# Side-chain choices in a minibinder for a DMP19 domain protein

The target is the DNA mimic protein DMP19 C-terminal domain-containing protein from Bacillales.

Target sequence: MKPKMNRKDLLDSDNIWNAVVTVISENDLSTKDTVLNEALIVFQYYSELESGGHEVLLNWLESSIEEISIEFYFYKLITILEKIGAHDHAMIEEKYGREMWRLYVALESDEIEEDEFYHVVNKADDEYHKLNGRLEKLLETYFVSIHTNLIDVIED

Starting minibinder sequence: SERRIERGRREIRGLVEELRGRVSDEDFEAFLKLAEEVMAIDEEKEFKKEFRNLEIMFINLLKIIRR

This is the structural model for those sequences.
């Protein structure tokens, strides 16, 4: 069920960000709410890339996507990145996503050396960081646009 | 698994170093305290949950730094 909040507590993008992130943090990839699912996917992507790069995202994916294919995950991520205007981020994930996952699985199975994995991950991370700040701004706008789908806002 | 938790601990240490000197002493102390608590967790499900909370705190501190 959607949390209820008064409009007076949701007047600026910072208050909306905090409220949306709280809703996201209380849910997981199994949610059937399409808007919440998309917001969760792109926020998790953003948060992992800002904290530890693609390696941390892949660790999260390994522990979180038992019920969906990795191909479907990247399809959804790329689609929502494009929808919110993060075209260059979508391009990075389209370029590197499947290869990084293949190498991650191979590394976890002791089939390759670490430097082969990190060579690709570091390239993808470098490209992400060159876009510094752009995704955050797009997410702020996106969260404003969707918050009424995630929160039962009580208007005056 | 132990391997996934150890990777998470390595990541947390990196987050602490990323914030060092970039936020107020009060904010750094609060982050460090939570980071140490999360690194002490040995059960994977609990570690993952609390790591997520720590990451959200980190993100919000980064937003403050960038303003």
């Amino acid at each position: 069920m959607k949390p209820k909040m008064n409009r007076k507590d949701l007047l600026d993008s910072d208050n909306i960000w905090n409220a949306v992130v709280t809703v996201i943090s209380e849910n997981d990839l199994s949610t059937k709410d399409t808007v919440l699912n998309e917001a969760l996917i792109v926020f998790q992507y953003y948060s992992e890339l800002e904290s530890g790069g693609h390696e941390v995202l892949l660790n999260w994916l390994e522990s979180s996507i038992e019920e969906i294919s990795i191909e479907f995950y990247f399809y959804k991520l790329i689609t929502i990145l494009e929808k919110i205007g993060a075209h260059d981020h979508a391009m990075i994930e389209e370029k590197y996503g499947r290869e990084m996952w293949r190498l991650y699985v191979a590394l976890e199975s002791d089939e390759i050396e670490e430097d082969e994995f990190y060579h690709v991950v570091n390239k993808a991370d470098d490209e992400y960081h060159k876009l510094n700040g752009r995704l955050e701004k797009l997410l702020e706008t996106y969260f404003v646009s969707i918050h009424t789908n995630l929160i039962d806002v009580i208007e005056d | 698994s132990e391997r996934r938790i150890e990777r998470g601990r390595r990541e947390i240490r990196g987050l602490v170093e990323e914030l060092r000197g970039r936020v107020s002493d009060e904010d750094f102390e609060a982050f460090l305290k939570l980071a140490e608590e999360v690194m002490a967790i040995d059960e994977e499900k609990e570690f993952k949950k609390e790591f997520r909370n720590l990451e959200i705190m980190f993100i919000n501190l980064l937003k403050i730094i960038r303003r």

All structures and binding effects described here are predicted by computation rather than measured in a laboratory.

## 1. Glu55Asp

What happens when Glu55Asp shortens an acidic side chain in the binder's helix 3?

The mutation is computed to be unfavorable, so the starting design remains the template, the best design so far on which each step builds. Aspartate keeps the hydrogen bond to target Ser51 and adds one to Ser47, but stays near the negative Glu48. Binder Arg10 also loses its salt bridge to the target's own Glu55, which may contribute.

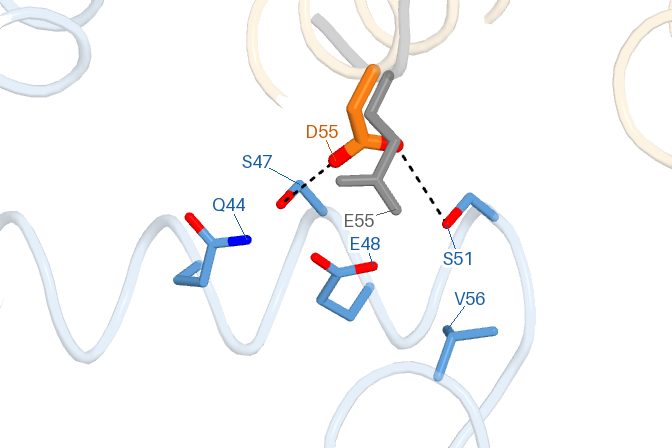
Glu55Asp, with the old side chain in gray, the new one in orange, and target residues including Ser47, Glu48 and Ser51 in blue. Each close-up shows one of several predicted models, with close polar atoms joined by dashes; the text goes by what most predictions agree on, which may be fewer bonds.

## 2. Arg67Val

How does Arg67Val, at the binder's C-terminal tip, affect binding?

The variant is predicted to bind more weakly. Arginine forms a salt bridge with target Asp14, whereas the short, uncharged valine finds no lasting partner. Hydrogen bonds gained elsewhere apparently do not compensate.

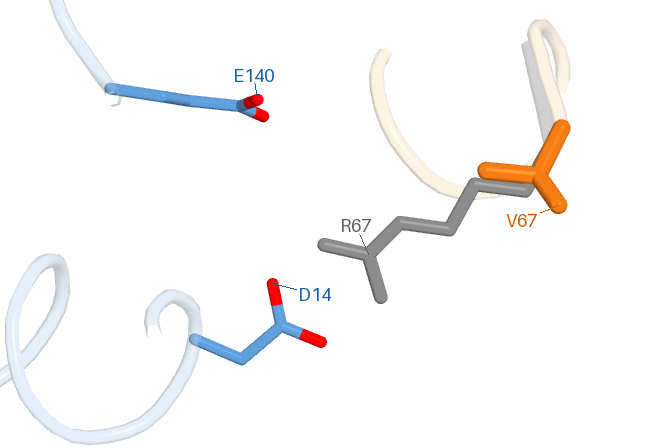
Arg67Val with target Asp14 and Glu140.

## 3. Lys63His

What follows when Lys63His places a ring in helix 3?

This variant scores below the template. Lysine lies against target Trp17 and forms salt bridges with Glu136 and Glu140. Histidine still touches Trp17 and hydrogen-bonds to Asp14 and Glu136, but being mostly uncharged, it probably suits this acidic patch less well.

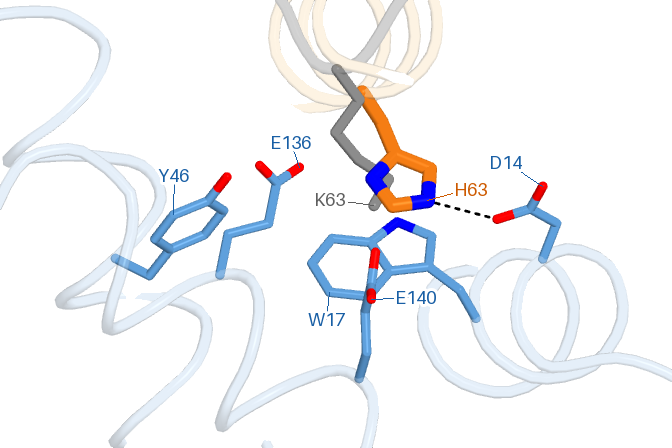
Lys63His with target Asp14, Trp17, Glu136 and Glu140.

## 4. Arg66Tyr

How does Arg66Tyr, at the end of helix 3, fare?

It is predicted to be deleterious. Arginine pairs with target Glu50 and Glu136, while tyrosine makes no persistent contact. The lost salt bridges are the likely cause.

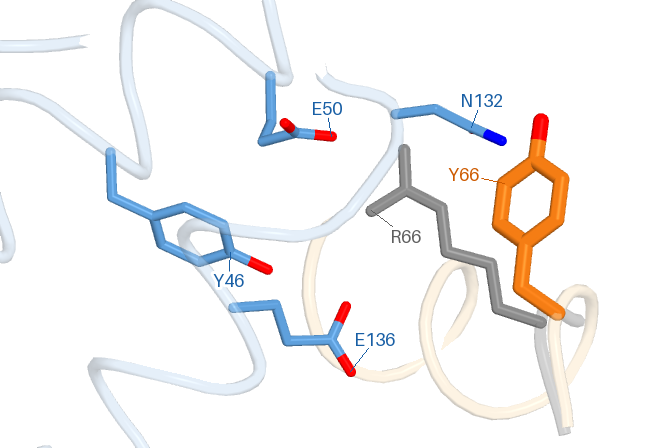
Arg66Tyr with target Tyr46, Glu50 and Glu136.

## 5. Arg67Phe

What does an aromatic ring at the binder's tip, Arg67Phe, do?

The variant is expected to be a much weaker binder. Phenylalanine gives up the salt bridge to target Asp14 and only grazes Glu136 and Glu140. As with valine, losing the charge probably hurts, though the contacts do not explain the larger penalty.

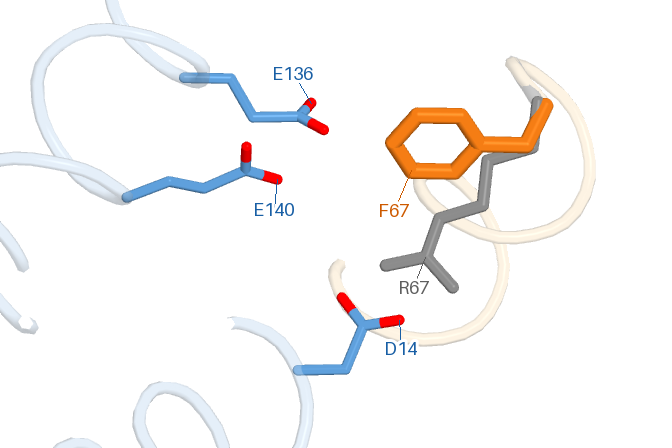
Arg67Phe with target Asp14, Glu136 and Glu140.

## 6. Phe58Ser

What is the effect of Phe58Ser in helix 3?

The computed effect is unfavorable. Phenylalanine rests against target Ser51, and the much smaller serine has no stable contact. That packing seems to be worth more than the hydrogen bonds that binder Arg10 and Arg52 gain.

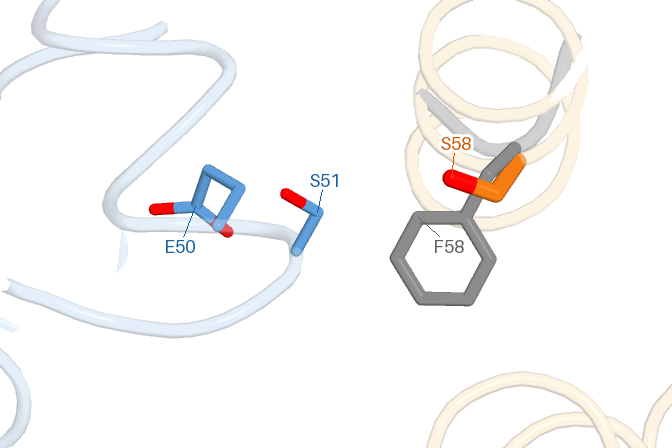
Phe58Ser with target Glu50 and Ser51.

## 7. Arg66Asp

Where does Arg66Asp, a charge reversal in helix 3, rank?

It scores below the template. The salt bridges to target Glu50 and Glu136 vanish, and aspartate brings a negative charge close to Glu136. Together with the tyrosine variant, this suggests a preference for positive charge here.

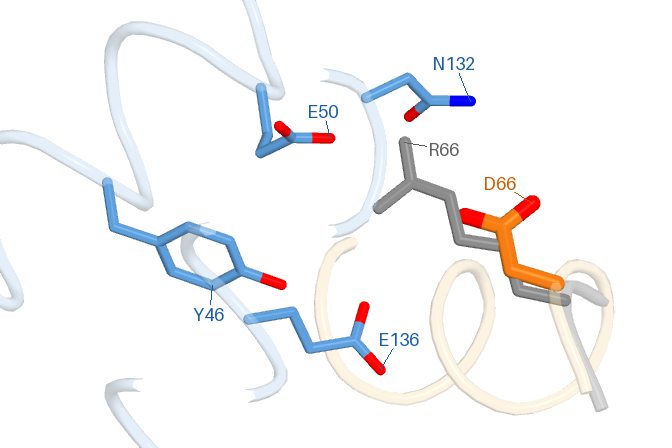
Arg66Asp with target Glu50 and Glu136.

## 8. Arg52Phe

What happens when Arg52Phe trades a charge for a ring in helix 3?

The variant is predicted to bind more tightly and becomes the template. Arginine hydrogen-bonds to target Gln44, whereas phenylalanine nestles against Ile24, Phe43 and Gln44. Covering this partly hydrophobic patch plausibly outweighs the lost hydrogen bond. Nearby, binder Lys48 gains contact with target Trp60.

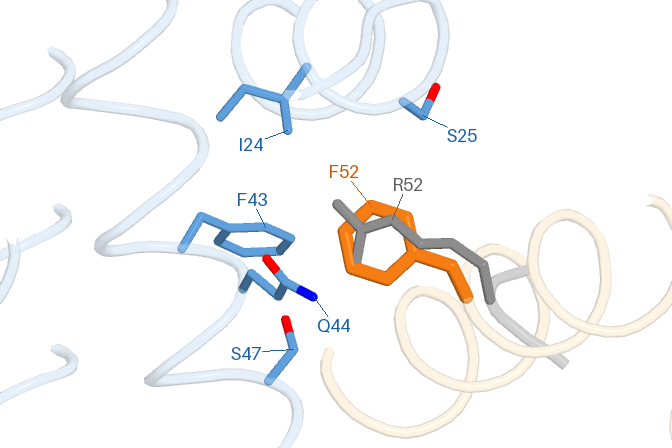
Arg52Phe with target Ile24, Phe43 and Gln44.

## 9. Ile59Val

Does Ile59Val, which trims one carbon from a helix 3 side chain, matter?

It is predicted to be beneficial and joins Arg52Phe in the template. Valine keeps isoleucine's packing against target Tyr46 and Ser47 but loses Glu50 in this model, while binder Arg7 gains packing against target Glu55. The smaller side chain may fit more comfortably, although the contacts give no clear reason.

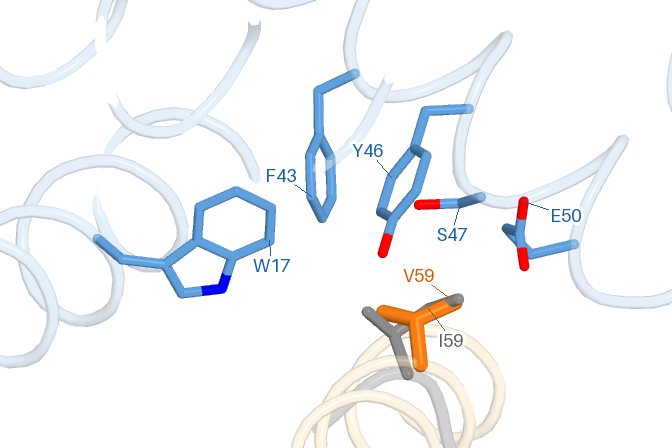
Ile59Val with target Tyr46, Ser47 and Glu50.

## 10. Asn60Gln

What does lengthening a helix 3 amide with Asn60Gln do?

The change is predicted to be neutral and is not kept. Glutamine preserves the hydrogen bond to target Trp17 and adds one to Asn18. An extra hydrogen bond may bring little because polar groups give up bonds to water to form it.

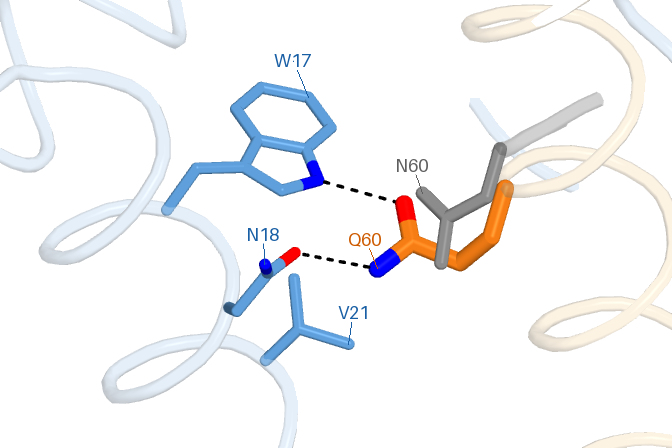
Asn60Gln with target Trp17 and Asn18.

## 11. Lys63Trp

How does Lys63Trp in helix 3 compare with the template?

It is computed to be strongly unfavorable. Tryptophan touches target Asp14 and Glu136, but offers only hydrogen bonds to Glu136 and Glu140 where lysine forms salt bridges. As with histidine, the missing charge is a likely cause. The bulk may also shift the binder, since its Arg4, Arg7 and Glu11 all lose contacts.

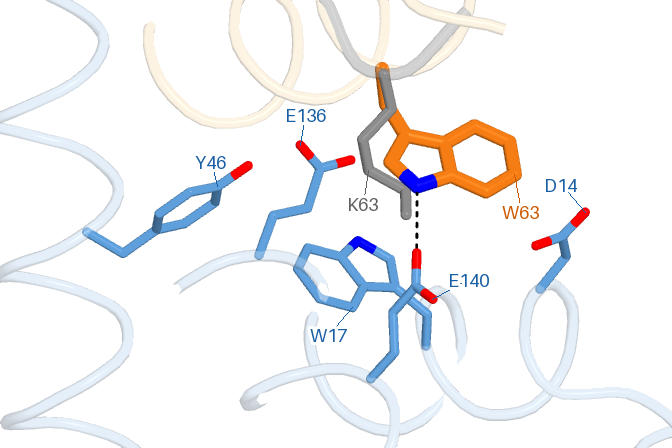
Lys63Trp with target Asp14, Trp17, Glu136 and Glu140.

## 12. Arg4Thr

What comes of Arg4Thr, near the start of helix 1?

Weaker binding is predicted. Arginine forms a salt bridge with target Glu62, lies along Asn59 and Ser63, and has a backbone hydrogen bond with Asn59. Threonine makes only a hydrogen bond to Glu62, suggesting that reach and charge are useful here.

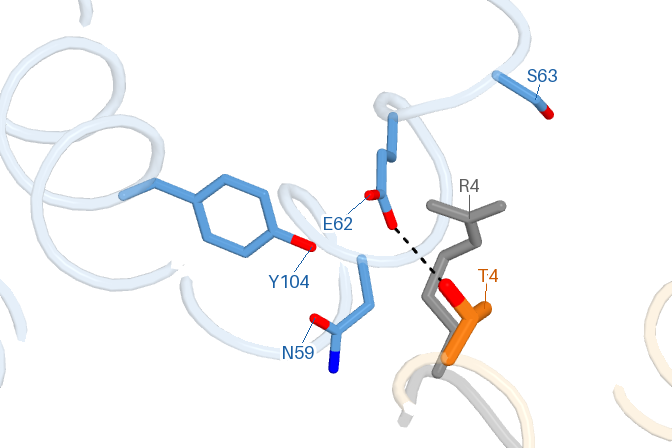
Arg4Thr with target Asn59, Glu62 and Ser63.

## 13. Leu62Lys

What happens when Leu62Lys adds a positive charge to helix 3?

The variant scores about level with the template, which stays unchanged. Leucine only brushes target Glu50, while lysine forms a salt bridge with it and hydrogen-bonds to its backbone. Binder Arg66 already pairs with Glu50, so another partner may add little.

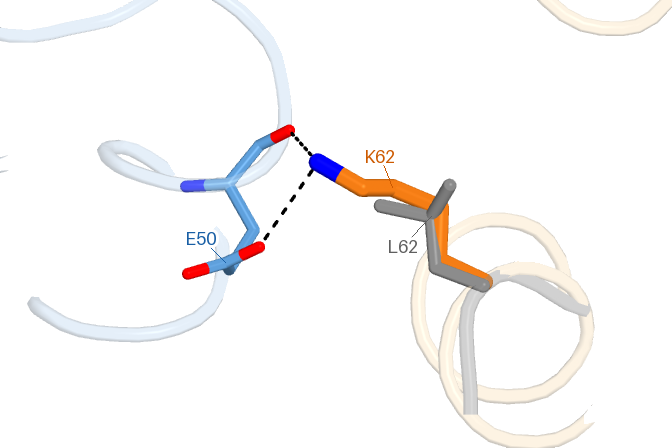
Leu62Lys with target Glu50.

## 14. Glu18Arg

How does the charge reversal Glu18Arg in helix 1 fare?

Predicted binding is essentially unchanged, and the mutation is set aside. Glutamate has no regular partner on the target, whereas arginine hydrogen-bonds to the backbone of target Glu50 and Ser51. The cost of immobilizing a flexible side chain may offset those bonds.

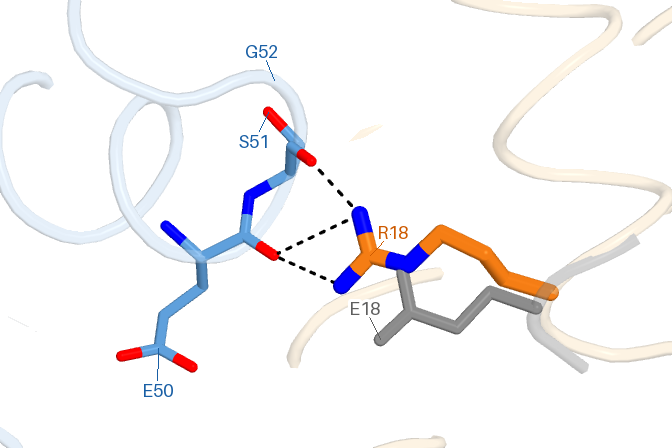
Glu18Arg with target Glu50, Ser51 and Gly52.

## 15. Asn60Thr

What is the effect of Asn60Thr in helix 3?

It is computed to be neutral, so asparagine stays. Threonine loses the hydrogen bond to target Trp17 and makes nothing lasting in its place. With glutamine also neutral, hydrogen bonds from this position appear to matter little.

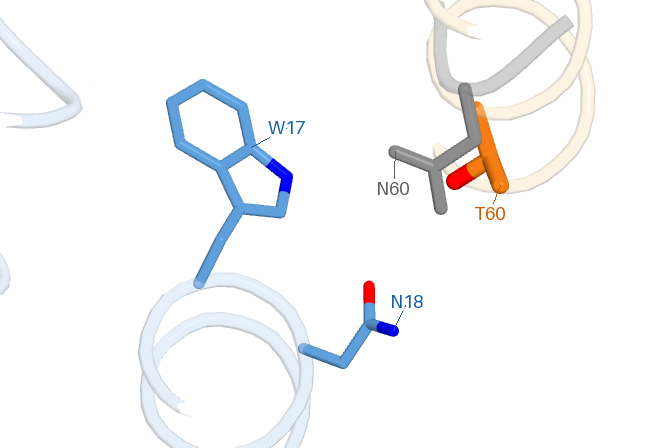
Asn60Thr with target Trp17 and Asn18.

## 16. Glu18Asp

Where does Glu18Asp, a shorter acid in helix 1, rank?

The variant is expected to bind about as well as the template and is not adopted. Neither acid engages the target consistently, which fits a tolerant position. Binder Phe47 and Phe51 gain contact with target Trp60, without evident benefit.

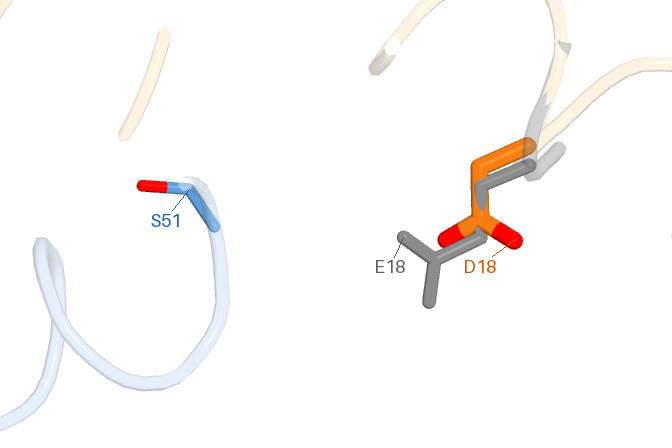
Glu18Asp with target Ser51.

## 17. Leu15Met

What does exchanging hydrophobic residues in helix 1 with Leu15Met do?

The mutation is computed to be favorable and enters the template. Both side chains lean on target Ser51, so the direct contact does not explain the gain. Flexible methionine may let the helices settle differently: binder Phe47 gains packing and Lys48 a hydrogen bond with target Trp60. However, binder Glu11 loses its hydrogen bond to the backbone of target Gly52 and sits near the like charge of target Glu55.

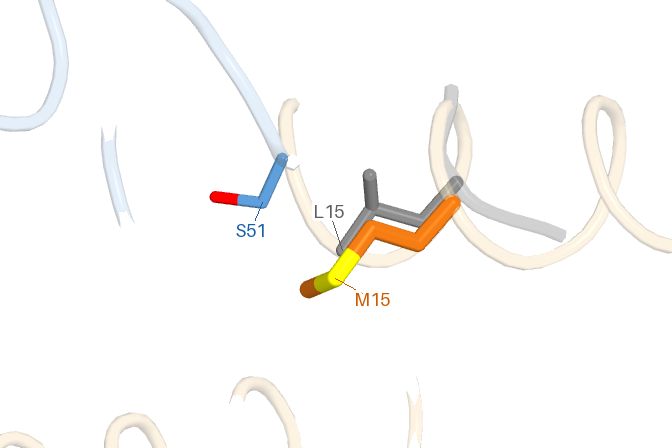
Leu15Met with target Ser51.

## 18. Val59Asn

How does Val59Asn, a polar substitution in helix 3, fare?

It scores far below the template. In the current template, valine fits against target Phe43, Tyr46, Ser47 and Glu50. Asparagine replaces this packing with a hydrogen bond to Ser47, probably poor compensation for placing an amide in a partly aromatic pocket.

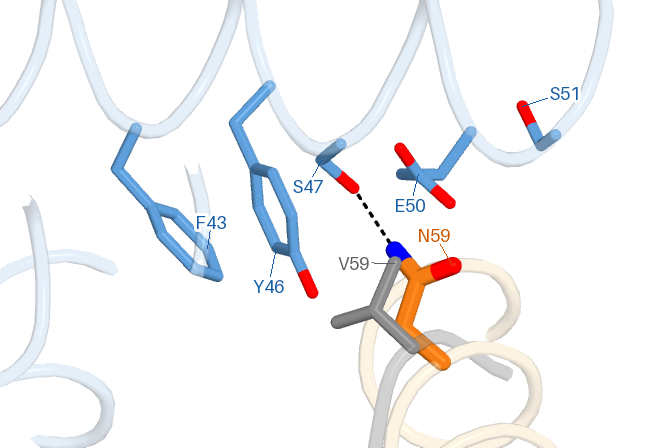
Val59Asn with target Phe43, Tyr46, Ser47 and Glu50.

## 19. Arg3His

What follows from Arg3His, near the start of helix 1?

The mutation is predicted to be neutral, and arginine stays. Arginine forms salt bridges with target Glu108 and Asp110, while histidine only skims Glu108. These bridges seem dispensable, perhaps because binder Arg7 also pairs with Glu108.

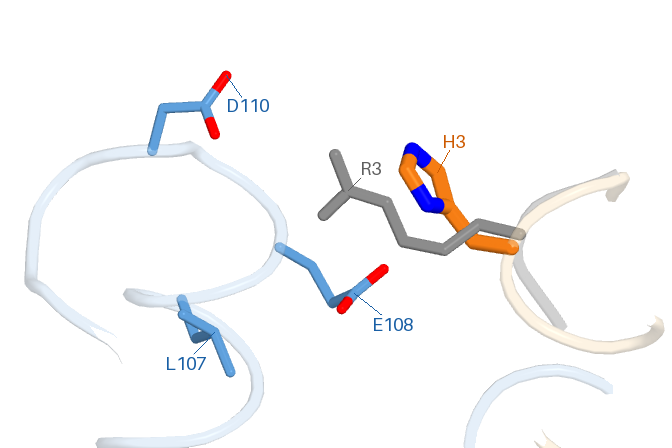
Arg3His with target Leu107, Glu108 and Asp110.

## The best design

The best design carries Leu15Met/Arg52Phe/Ile59Val. It is expected to be a much stronger binder than the starting design, and its interface is modelled with confidence.

Its sequence: SERRIERGRREIRGMVEELRGRVSDEDFEAFLKLAEEVMAIDEEKEFKKEFFNLEIMFVNLLKIIRR

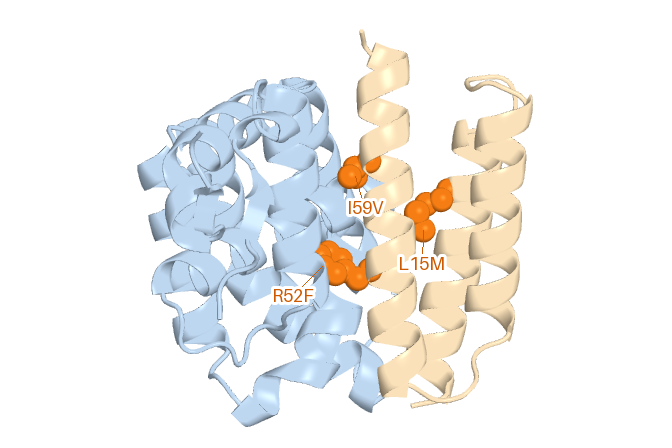
The whole complex, with the target in pale blue, the binder in pale orange and the side chains of Leu15Met/Arg52Phe/Ile59Val as orange spheres.

## What this target wants from a binder

The predictions favor hydrophobic packing in the middle of the interface. In helix 3, that means phenylalanine at 52 against target Ile24 and Phe43, phenylalanine at 58 against Ser51, and a compact valine at 59 beside Tyr46. In helix 1, methionine is preferred to leucine at 15.

Around this center, they favor long, positive side chains facing the target's acids: binder Arg4 with Glu62, Lys63 with Glu136 and Glu140, Arg66 with Glu50 and Glu136, and Arg67 with Asp14. Other binder residues, including Arg7, Arg10, Lys48, Phe51 and Ile56, make modelled contacts but are not varied here.

The predictions argue against removing the charge at binder positions 4, 63, 66 and 67, especially with tryptophan at 63 or phenylalanine at 67. They also disfavor aspartate at 55, serine at 58 and, strongly, asparagine at 59. Positions 3, 18, 60 and 62 tolerate the mutations tried, and extra polar contacts at 18, 60 and 62 bring no predicted gain.